User: The target is the anti-sigma F factor antagonist from Bacillota: MELTANITGNILICRVKGELDHHTAEEFRTFVDYNMENNPVKHLLLDLTHLSFMDSSGIGALIGRYKKVSSTGGRVMVVNENKQVSRVFEVSGIYEIIKSYSSISKAINDI

The starting binder is a nanobody: QVQLQESGGGLVQAGGSLRLSCAASGNTRLLKAIGWYRQAPGKEREFVAAIFGNIYTDYADSVKGRFTISRDNAKNTVYLQMNSLKPEDTAVYYCASANRDYWGQGTQVTVSS

The two are predicted to dock like this:
């Protein structure tokens, strides 16, 4: 799993490549939490465009980030076009708390 | 439009058990993620547990190992099984959609010593 971070305004943009699952979820949590805590950002945008797989551990990691970010009035947003990831999002109900976009620019423009 | 209705609250002795129910009606397709919250007198409302579809459950640290959230999709109902109850668990318990747009009316749980 590869993780990169970028900042636009008060938005932390994290790109996730590979798989977000039981084996990688802790690395993901640690990376996002560190970057949110050490930068002047309010919102989290997860670019999952290159994510090939997600499971229930990945869903739990996203929910944990949602709880942290929303406690300070921020939003969590995702960019995803992968059908497997979309199916996991749909069956979990995560769209009720995290909005999905087809591009980073669309997500940023919706803030 | 979604309606949520809690039931199953009551008075119980410390160490006892209760099961709360949250029945959902209306456009229940929008309610795949349901949570339980509680509010004790003079305190802020706090998270207790949530269930996301059939694949993920989450618990506040204070209730882990004692409370279990589950669902029956045929009945559009989410349950909170509360075991090993403590006086500190005394509160009004609310079910809510994960986005917190829809709330039930609350059910009182009172745990006596």
């Amino acid at each position: 799993m590869e993780l990169t971070a970028n900042i636009t305004g008060n938005i932390l943009i994290c790109r996730v490549k590979g798989e977000l699952d039981h084996h990688t979820a802790e690395e993901f949590r640690t990376f996002v939490d560190y970057n949110m805590e050490n930068n002047p950002v309010k919102h989290l945008l997860l670019d999952l465009t290159h994510l090939s797989f997600m499971d229930s551990s990945g869903i739990g990691a996203l929910i944990g980030r949602y709880k942290k970010v929303s406690s300070t009035g921020g939003r969590v947003m995702v960019v995803n076009e992968n059908k497997q990831v979309s199916r996991v999002f749909e069956v979990s109900g995560i769209y009720e708390i995290i909005k999905s976009y087809s591009s980073i620019s669309k997500a940023i423009n919706d803030i | 439009q979604v309606q949520l209705q809690e039931s199953g609250g009551g008075l119980v002795q410390a160490g006892g058990s209760l099961r709360l129910s949250c029945a959902a009606s209306g456009n229940t397709r929008l309610l795949k993620a349901i949570g339980w919250y509680r509010q004790a007198p003079g305190k802020e409302r706090e998270f207790v547990a949530a269930i996301f579809g059939n694949i993920y459950t989450d618990y506040a640290d204070s209730v882990k190992g004692r409370f279990t959230i589950s669902r029956d999709n045929a009945k559009n109902t989410v349950y909170l099984q509360m075991n090993s109850l403590k006086p500190e668990d005394t509160a009004v318990y609310y079910c809510a959609s994960a986005n917190r747009d829809y709330w039930g009316q609350g059910t009182q749980v009172t745990v006596s010593s």

Where do they meet?

Expert: The site is mostly helical. The target offers a hydrophobic surface including Ile59, Gly60, Ile63 and Ile97, with Lys67 nearby, and a stretch from Glu90 to Glu96 that includes Gly93 in a loop. The nanobody starts out using CDR1 and CDR2. Numbering runs sequentially along each chain, without an antibody scheme. Every structure and binding outcome here comes from computation, not experiment.

User: Taking the best design so far as the parent each time, is N99S predicted to be an improvement?

Expert: No, it is predicted to be roughly equal. Binder Asn99, in CDR3, only grazes target Glu96 and Ile97, and the smaller serine does the same. The starting design remains the parent.

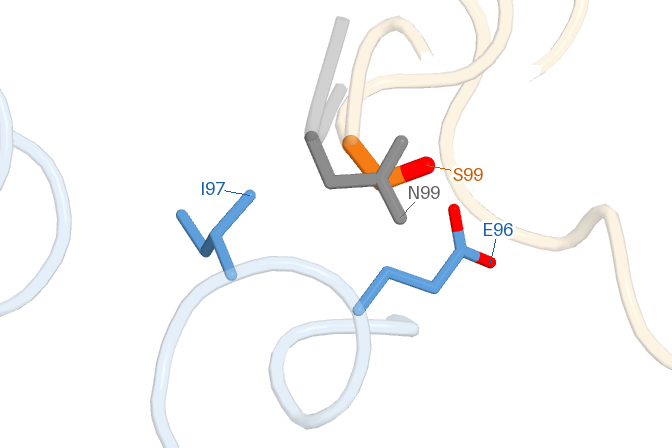
N99S near target Glu96 and Ile97, with the old side chain gray, the new one orange and target residues blue. These views use one predicted model apiece and draw its polar contacts as dashes; a bond that most other predictions lack is treated as absent in the text.

User: Is complex formation favoured or disfavoured by K32R, A33S and F52Y?

Expert: Strongly disfavoured, in the prediction. In CDR1, Arg32 keeps lysine's hydrogen bond to the target's Glu90 backbone but loses its own backbone bond to Glu96. Ser33 trades alanine's contact with target Gly93 for a hydrogen bond to the Ser92 backbone. In CDR2, Phe52 rests against target Ile63, Ser92 and Ile97, whereas Tyr52 keeps only Ile63. The fit seems looser, but no single edit can be blamed.

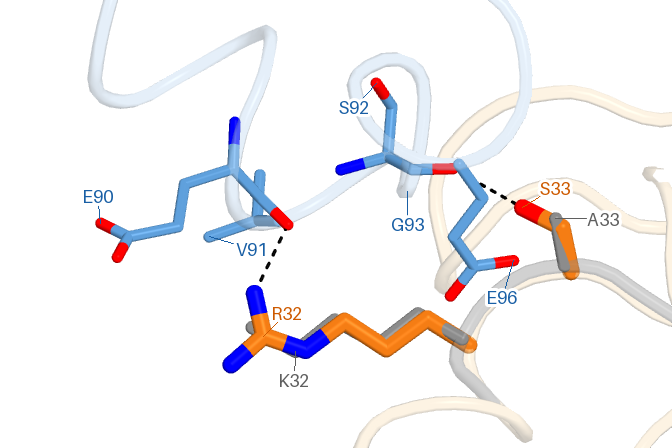
K32R and A33S beside target Glu90, Ser92, Gly93 and Glu96.

User: Is binding preserved with A98M?

Expert: Yes, predicted binding is essentially preserved. In CDR3, Ala98 skims target Glu96 and Ile97, while Met98 makes a backbone hydrogen bond to Glu96. Binder Ile55 gains contact with target Ser56, but binder Tyr56 loses target Ile59. These shifts may cancel, and the parent stays.

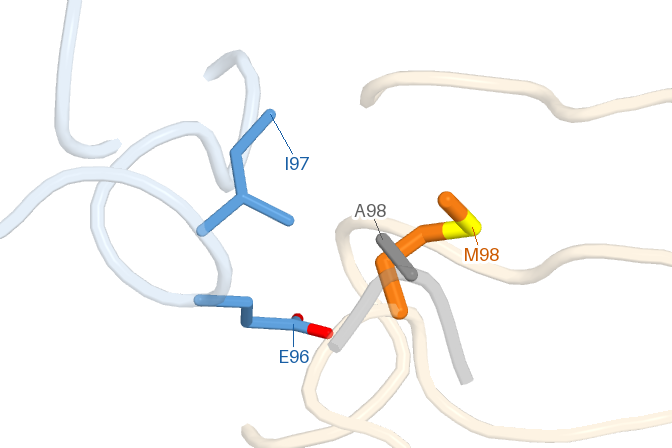
A98M beside target Glu96 and Ile97.

User: Is binding worse or better with F52N, G53L and N99M?

Expert: It is predicted to be far worse, with no reliable binding geometry. Asparagine replaces the ring covering the target's isoleucines with a small polar group. Leucine adds bulk where binder Gly53 bonds backbone to backbone with target Ser92. Either seems a likelier cause than the peripheral Met99, though the edits are not separated.

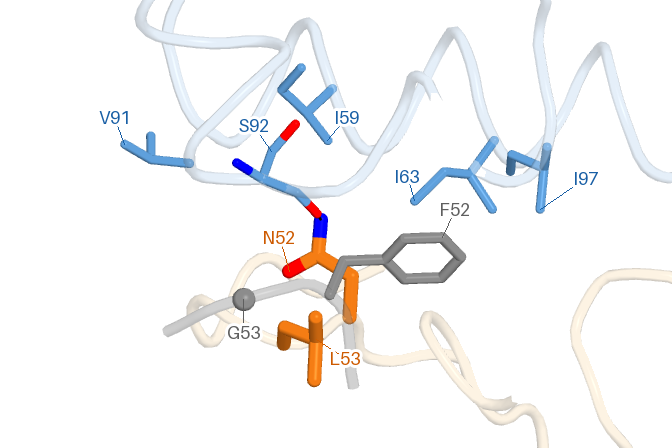
F52N and G53L near target Ile59, Ile63, Ser92 and Ile97.

User: Are L30N and F52V together an upgrade over the parent?

Expert: No, they are a large predicted downgrade, and the binder cannot be placed with confidence. Its Leu30, in CDR1, only brushes target Glu96, so suspicion falls on position 52. Valine is hydrophobic but probably too short to span target Ile63, Ser92 and Ile97.

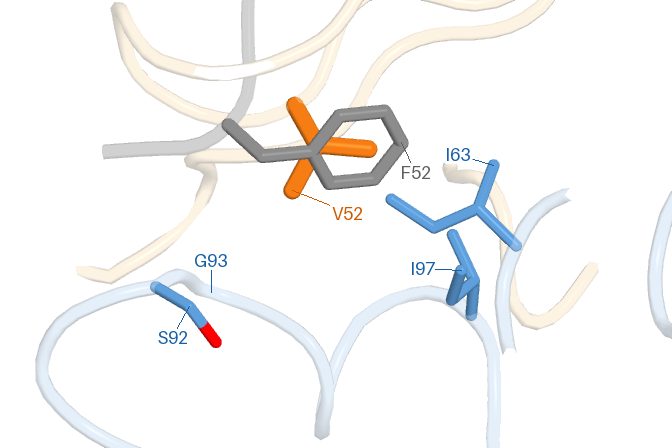
F52V near target Ile63, Ser92, Gly93 and Ile97.

User: Is R100P predicted to improve on the parent?

Expert: No, it is a predicted step backward. Neither arginine nor proline holds a steady target contact from this CDR3 position, so contacts do not explain it. Proline restricts the backbone and may distort the loop.

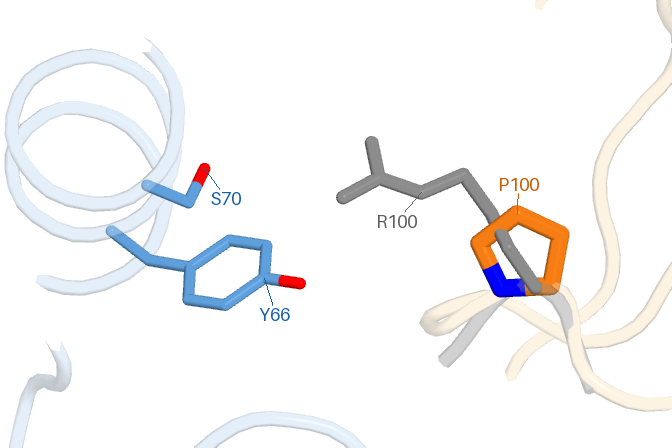
R100P with target Tyr66 and Ser70.

User: Do K32G, F52Y and N54F favour or disfavour complex formation?

Expert: They are predicted to disfavour it, and the binder shifts. Gly32 loses lysine's links to target Glu90, Gly93 and Glu96. Tyr52 keeps target Ile63 but leaves Ser92 and Ile97 for Tyr66 and Lys67. Binder Asn54 hardly meets target Val91, whereas Phe54 lies against Val91, Ser92, Gly93 and Glu96, and takes over Gly53's backbone bond to Ser92. Binder Ala33 leaves target Gly93 and Glu96 for Tyr66, and binder Arg71 gains a salt bridge to Glu96. The new contacts apparently do not make up for the old arrangement.

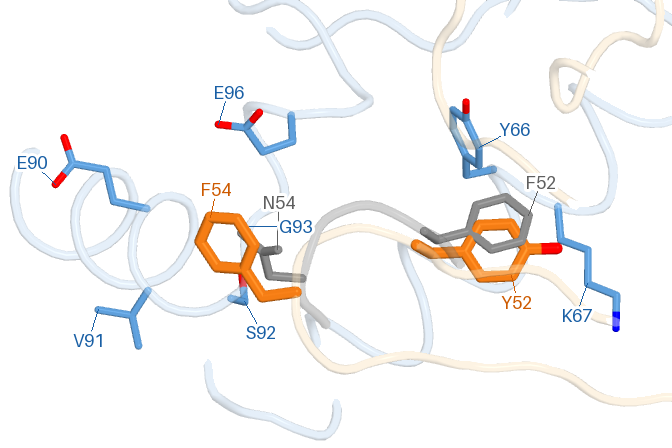
F52Y and N54F near target Tyr66, Lys67, Val91 and Ser92, with the old binder laid onto the new pose.

User: Does binding survive Y56F with A98V?

Expert: Yes, it is predicted to be essentially unchanged. In CDR2, Tyr56 covers target Ile59, Gly60 and Ile63, and phenylalanine keeps Gly60 and Ile63. Binder Val98 sits more firmly against target Glu96 than alanine does. The hydroxyl at 56 seems dispensable, but the parent stays.

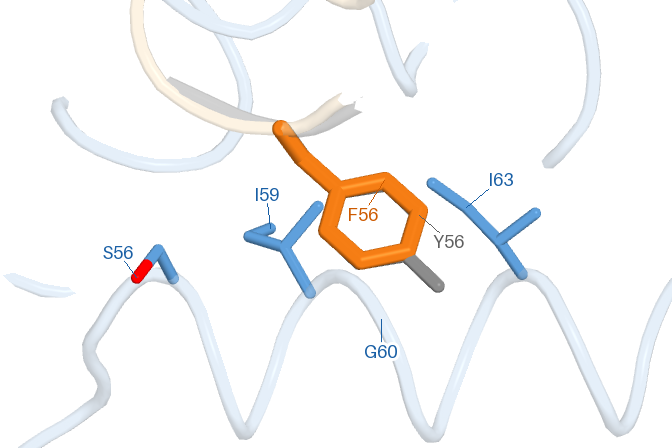
Y56F beside target Ser56, Ile59, Gly60 and Ile63.

User: Is binding worse or better with D101E?

Expert: Neither, according to the prediction. This CDR3 edit keeps the negative charge, and neither residue touches the target consistently. Binder Tyr56 loses target Ile59 at no evident cost, and the parent is unchanged.

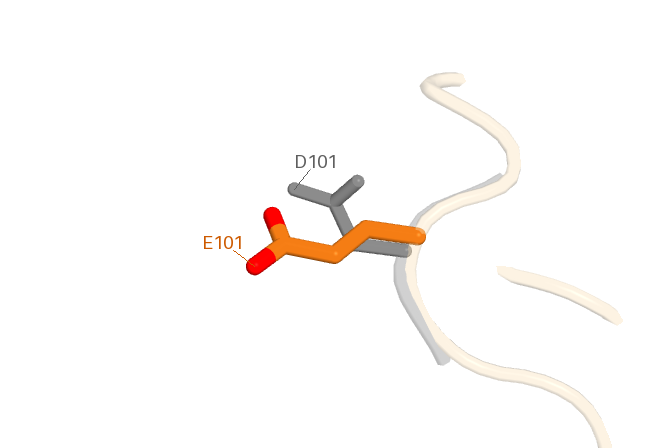
D101E, with no target residue close enough to be drawn.

User: Is the design with K32R, G53N and N54Y an upgrade?

Expert: No, it is a steep predicted downgrade, with no dependable pose. The parent's Lys32 bonds to target Glu90 and Glu96, Gly53 bonds to Ser92, and Asn54 just reaches Val91. Enlarging all three may crowd a stretch where the backbones approach closely.

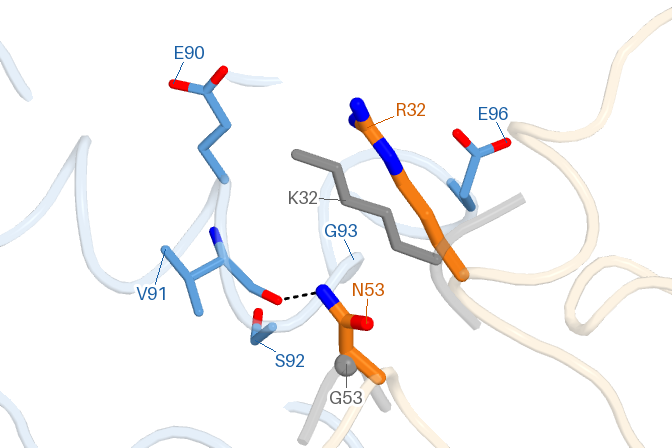
K32R and G53N beside target Glu90, Val91, Ser92, Gly93 and Glu96.

User: Are L30R, N99S and R100G predicted to improve on the parent?

Expert: Yes, they are a predicted improvement, and this design becomes the parent. The contacts do not show why. Binder Arg30 grazes target Glu96 as leucine does, Ser99 remains marginal, and Gly100 has no lasting contact. Arginine might suit the nearby negative charge, or glycine might relax CDR3. N99S is neutral alone, and the other edits are not isolated.

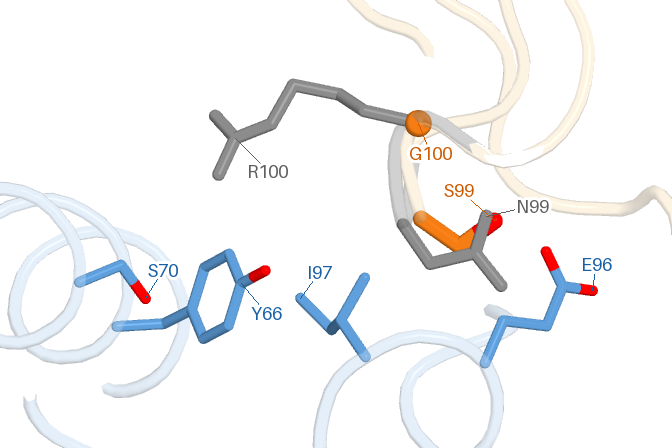
N99S and R100G with target Tyr66, Ser70, Glu96 and Ile97.

User: Is complex formation favoured or disfavoured by K32L, A33Y and F52I?

Expert: Heavily disfavoured in the prediction, which settles on no trustworthy complex. Leucine cannot supply Lys32's side-chain hydrogen bond to the target's Glu90 backbone. Tyrosine adds bulk where binder Ala33 bonds through its backbone to target Glu96, and isoleucine removes the ring at 52. Any of these could contribute.

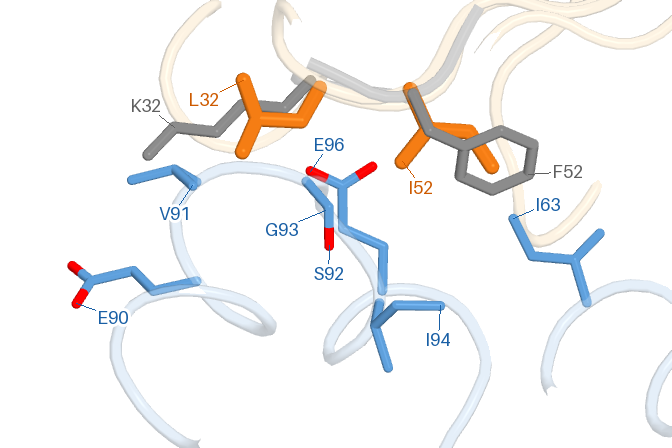
K32L and F52I near target Ile63, Glu90, Ser92 and Glu96, with the variant laid onto the parent's pose.

User: Is binding preserved with A33F alone?

Expert: No, predicted binding is sharply reduced, and no convincing pose remains. Binder Ala33's backbone bond to target Glu96 requires a close approach, which probably leaves no room for a ring. This single edit suggests that Tyr33 could be enough to spoil the previous design.

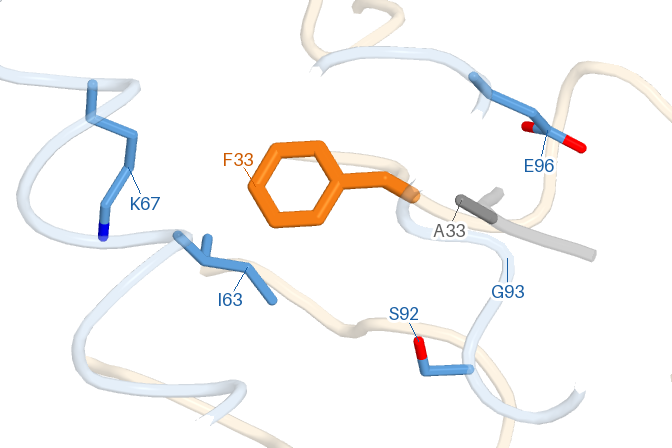
A33F near target Ile63, Lys67, Ser92, Gly93 and Glu96.

User: Is binding worse or better with A98M and D101E together?

Expert: It is predicted to be better, and both edits carry forward. Binder Met98 only skims target Tyr66 and Ile97, as alanine does in this parent, and Glu101 has no steady contact, so the gain is unexplained. Each edit is neutral alone in the starting design, so the effect may depend on their pairing or on the parent's other changes.

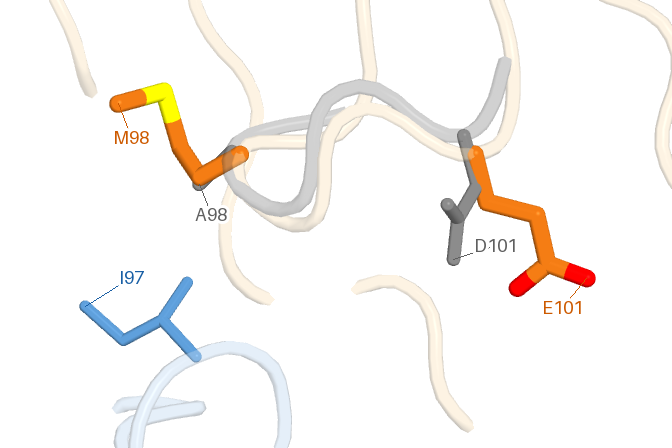
A98M and D101E with target Ile97.

User: Is F52Y by itself an upgrade over this parent?

Expert: Yes, it is a predicted upgrade and becomes the parent. Tyrosine keeps the ring against target Ile63 and Ser92, although the Ile97 contact drops away. No new hydrogen bond appears, so the contacts do not account for the gain. The earlier setbacks containing F52Y may come from their companion edits or their different parent.

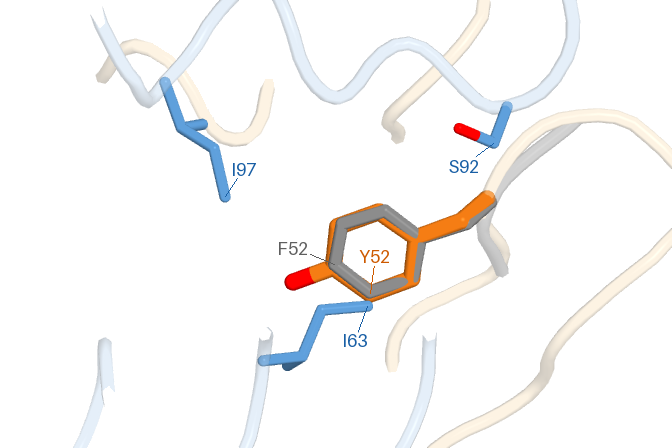
F52Y beside target Ile63, Ser92 and Ile97.

User: Are R30S, Y52P and G53F predicted to be an improvement?

Expert: No, they are a major predicted step backward, leaving the binder's placement uncertain. Its Arg30 only brushes target Tyr95 and Glu96, so the CDR2 edits are more suspect. Proline removes the ring against target Ile63 and Ser92, and phenylalanine may obstruct the backbone bond from position 53 to Ser92.

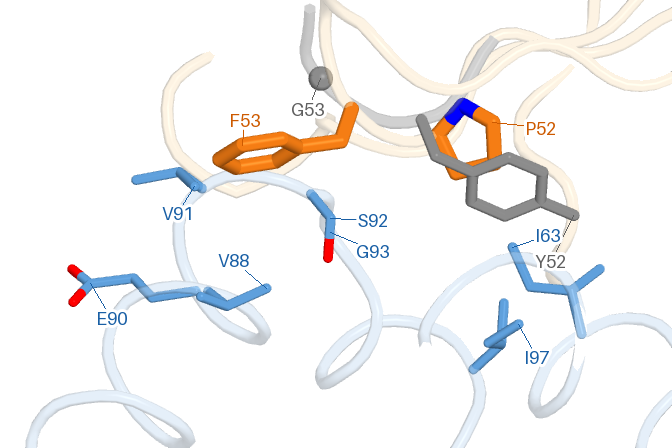
Y52P and G53F near target Ile63, Val91, Ser92 and Ile97, with the variant laid onto the parent's pose.

User: Do G53T, Y56R and D58E favour or disfavour complex formation?

Expert: They are predicted to disfavour it strongly, with no well-defined pose. Threonine puts a branched side chain by target Ser92. Arginine brings charge to the hydrophobic patch of target Ile59, Gly60 and Ile63. Glutamate keeps binder Asp58's charge but lengthens it, which may upset the salt bridge to target Lys67. Their separate effects are unknown.

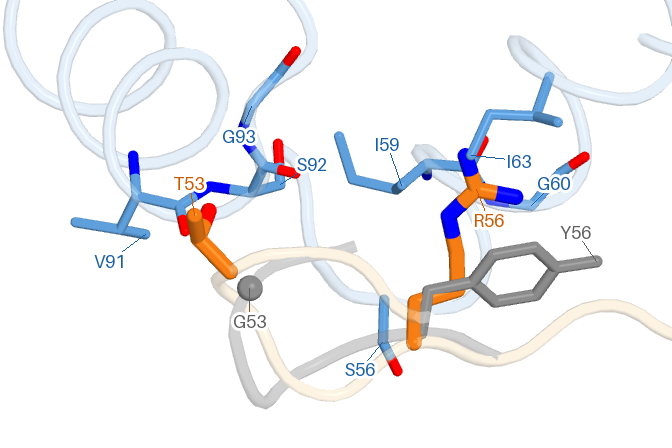
G53T and Y56R near target Ile59, Gly60, Ile63 and Ser92, with the variant laid onto the parent's pose.

User: Which design is best overall?

Expert: The one carrying L30R, F52Y, A98M, N99S, R100G and D101E. It is predicted to bind far better than the start, with a confidently modelled interface. Its sequence is: QVQLQESGGGLVQAGGSLRLSCAASGNTRRLKAIGWYRQAPGKEREFVAAIYGNIYTDYADSVKGRFTISRDNAKNTVYLQMNSLKPEDTAVYYCASMSGEYWGQGTQVTVSS

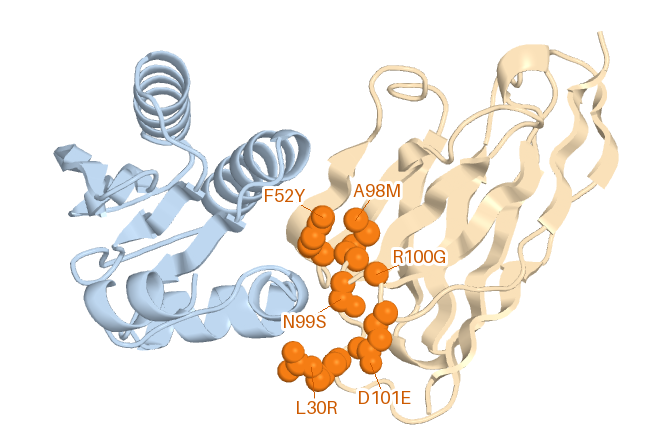
The final complex, with the target pale blue, the binder pale orange and side chains that differ from the start as orange spheres.

User: What does this target want from a binder?

Expert: The predictions favour a close fit by CDR1 and CDR2. Binder Leu31, Lys32 and Ala33 offer backbone hydrogen bonds to target Glu96, with Lys32 against Val91 and Ala33 against Gly93. Binder Gly53 bonds to the target's Ser92 backbone, and Ile55 rests against that serine. Keep position 33 small. Lys32 and Gly53 also look worth keeping, since every design replacing either fares worse, though always alongside other edits.

The target's hydrophobic surface favours aromatic rings: tyrosine at binder position 52 against Ile63 and Ser92, and tyrosine or phenylalanine at 56 over Gly60 and Ile63. Binder Asp58 supplies the negative partner for target Lys67.

Binder positions 30 and 98 to 101 make little direct contact, yet combined edits there improve predicted binding. The predictions argue against bulk at 33 and proline at 100 and, less directly, against a side chain at 53 or losing the ring at 52 or 56.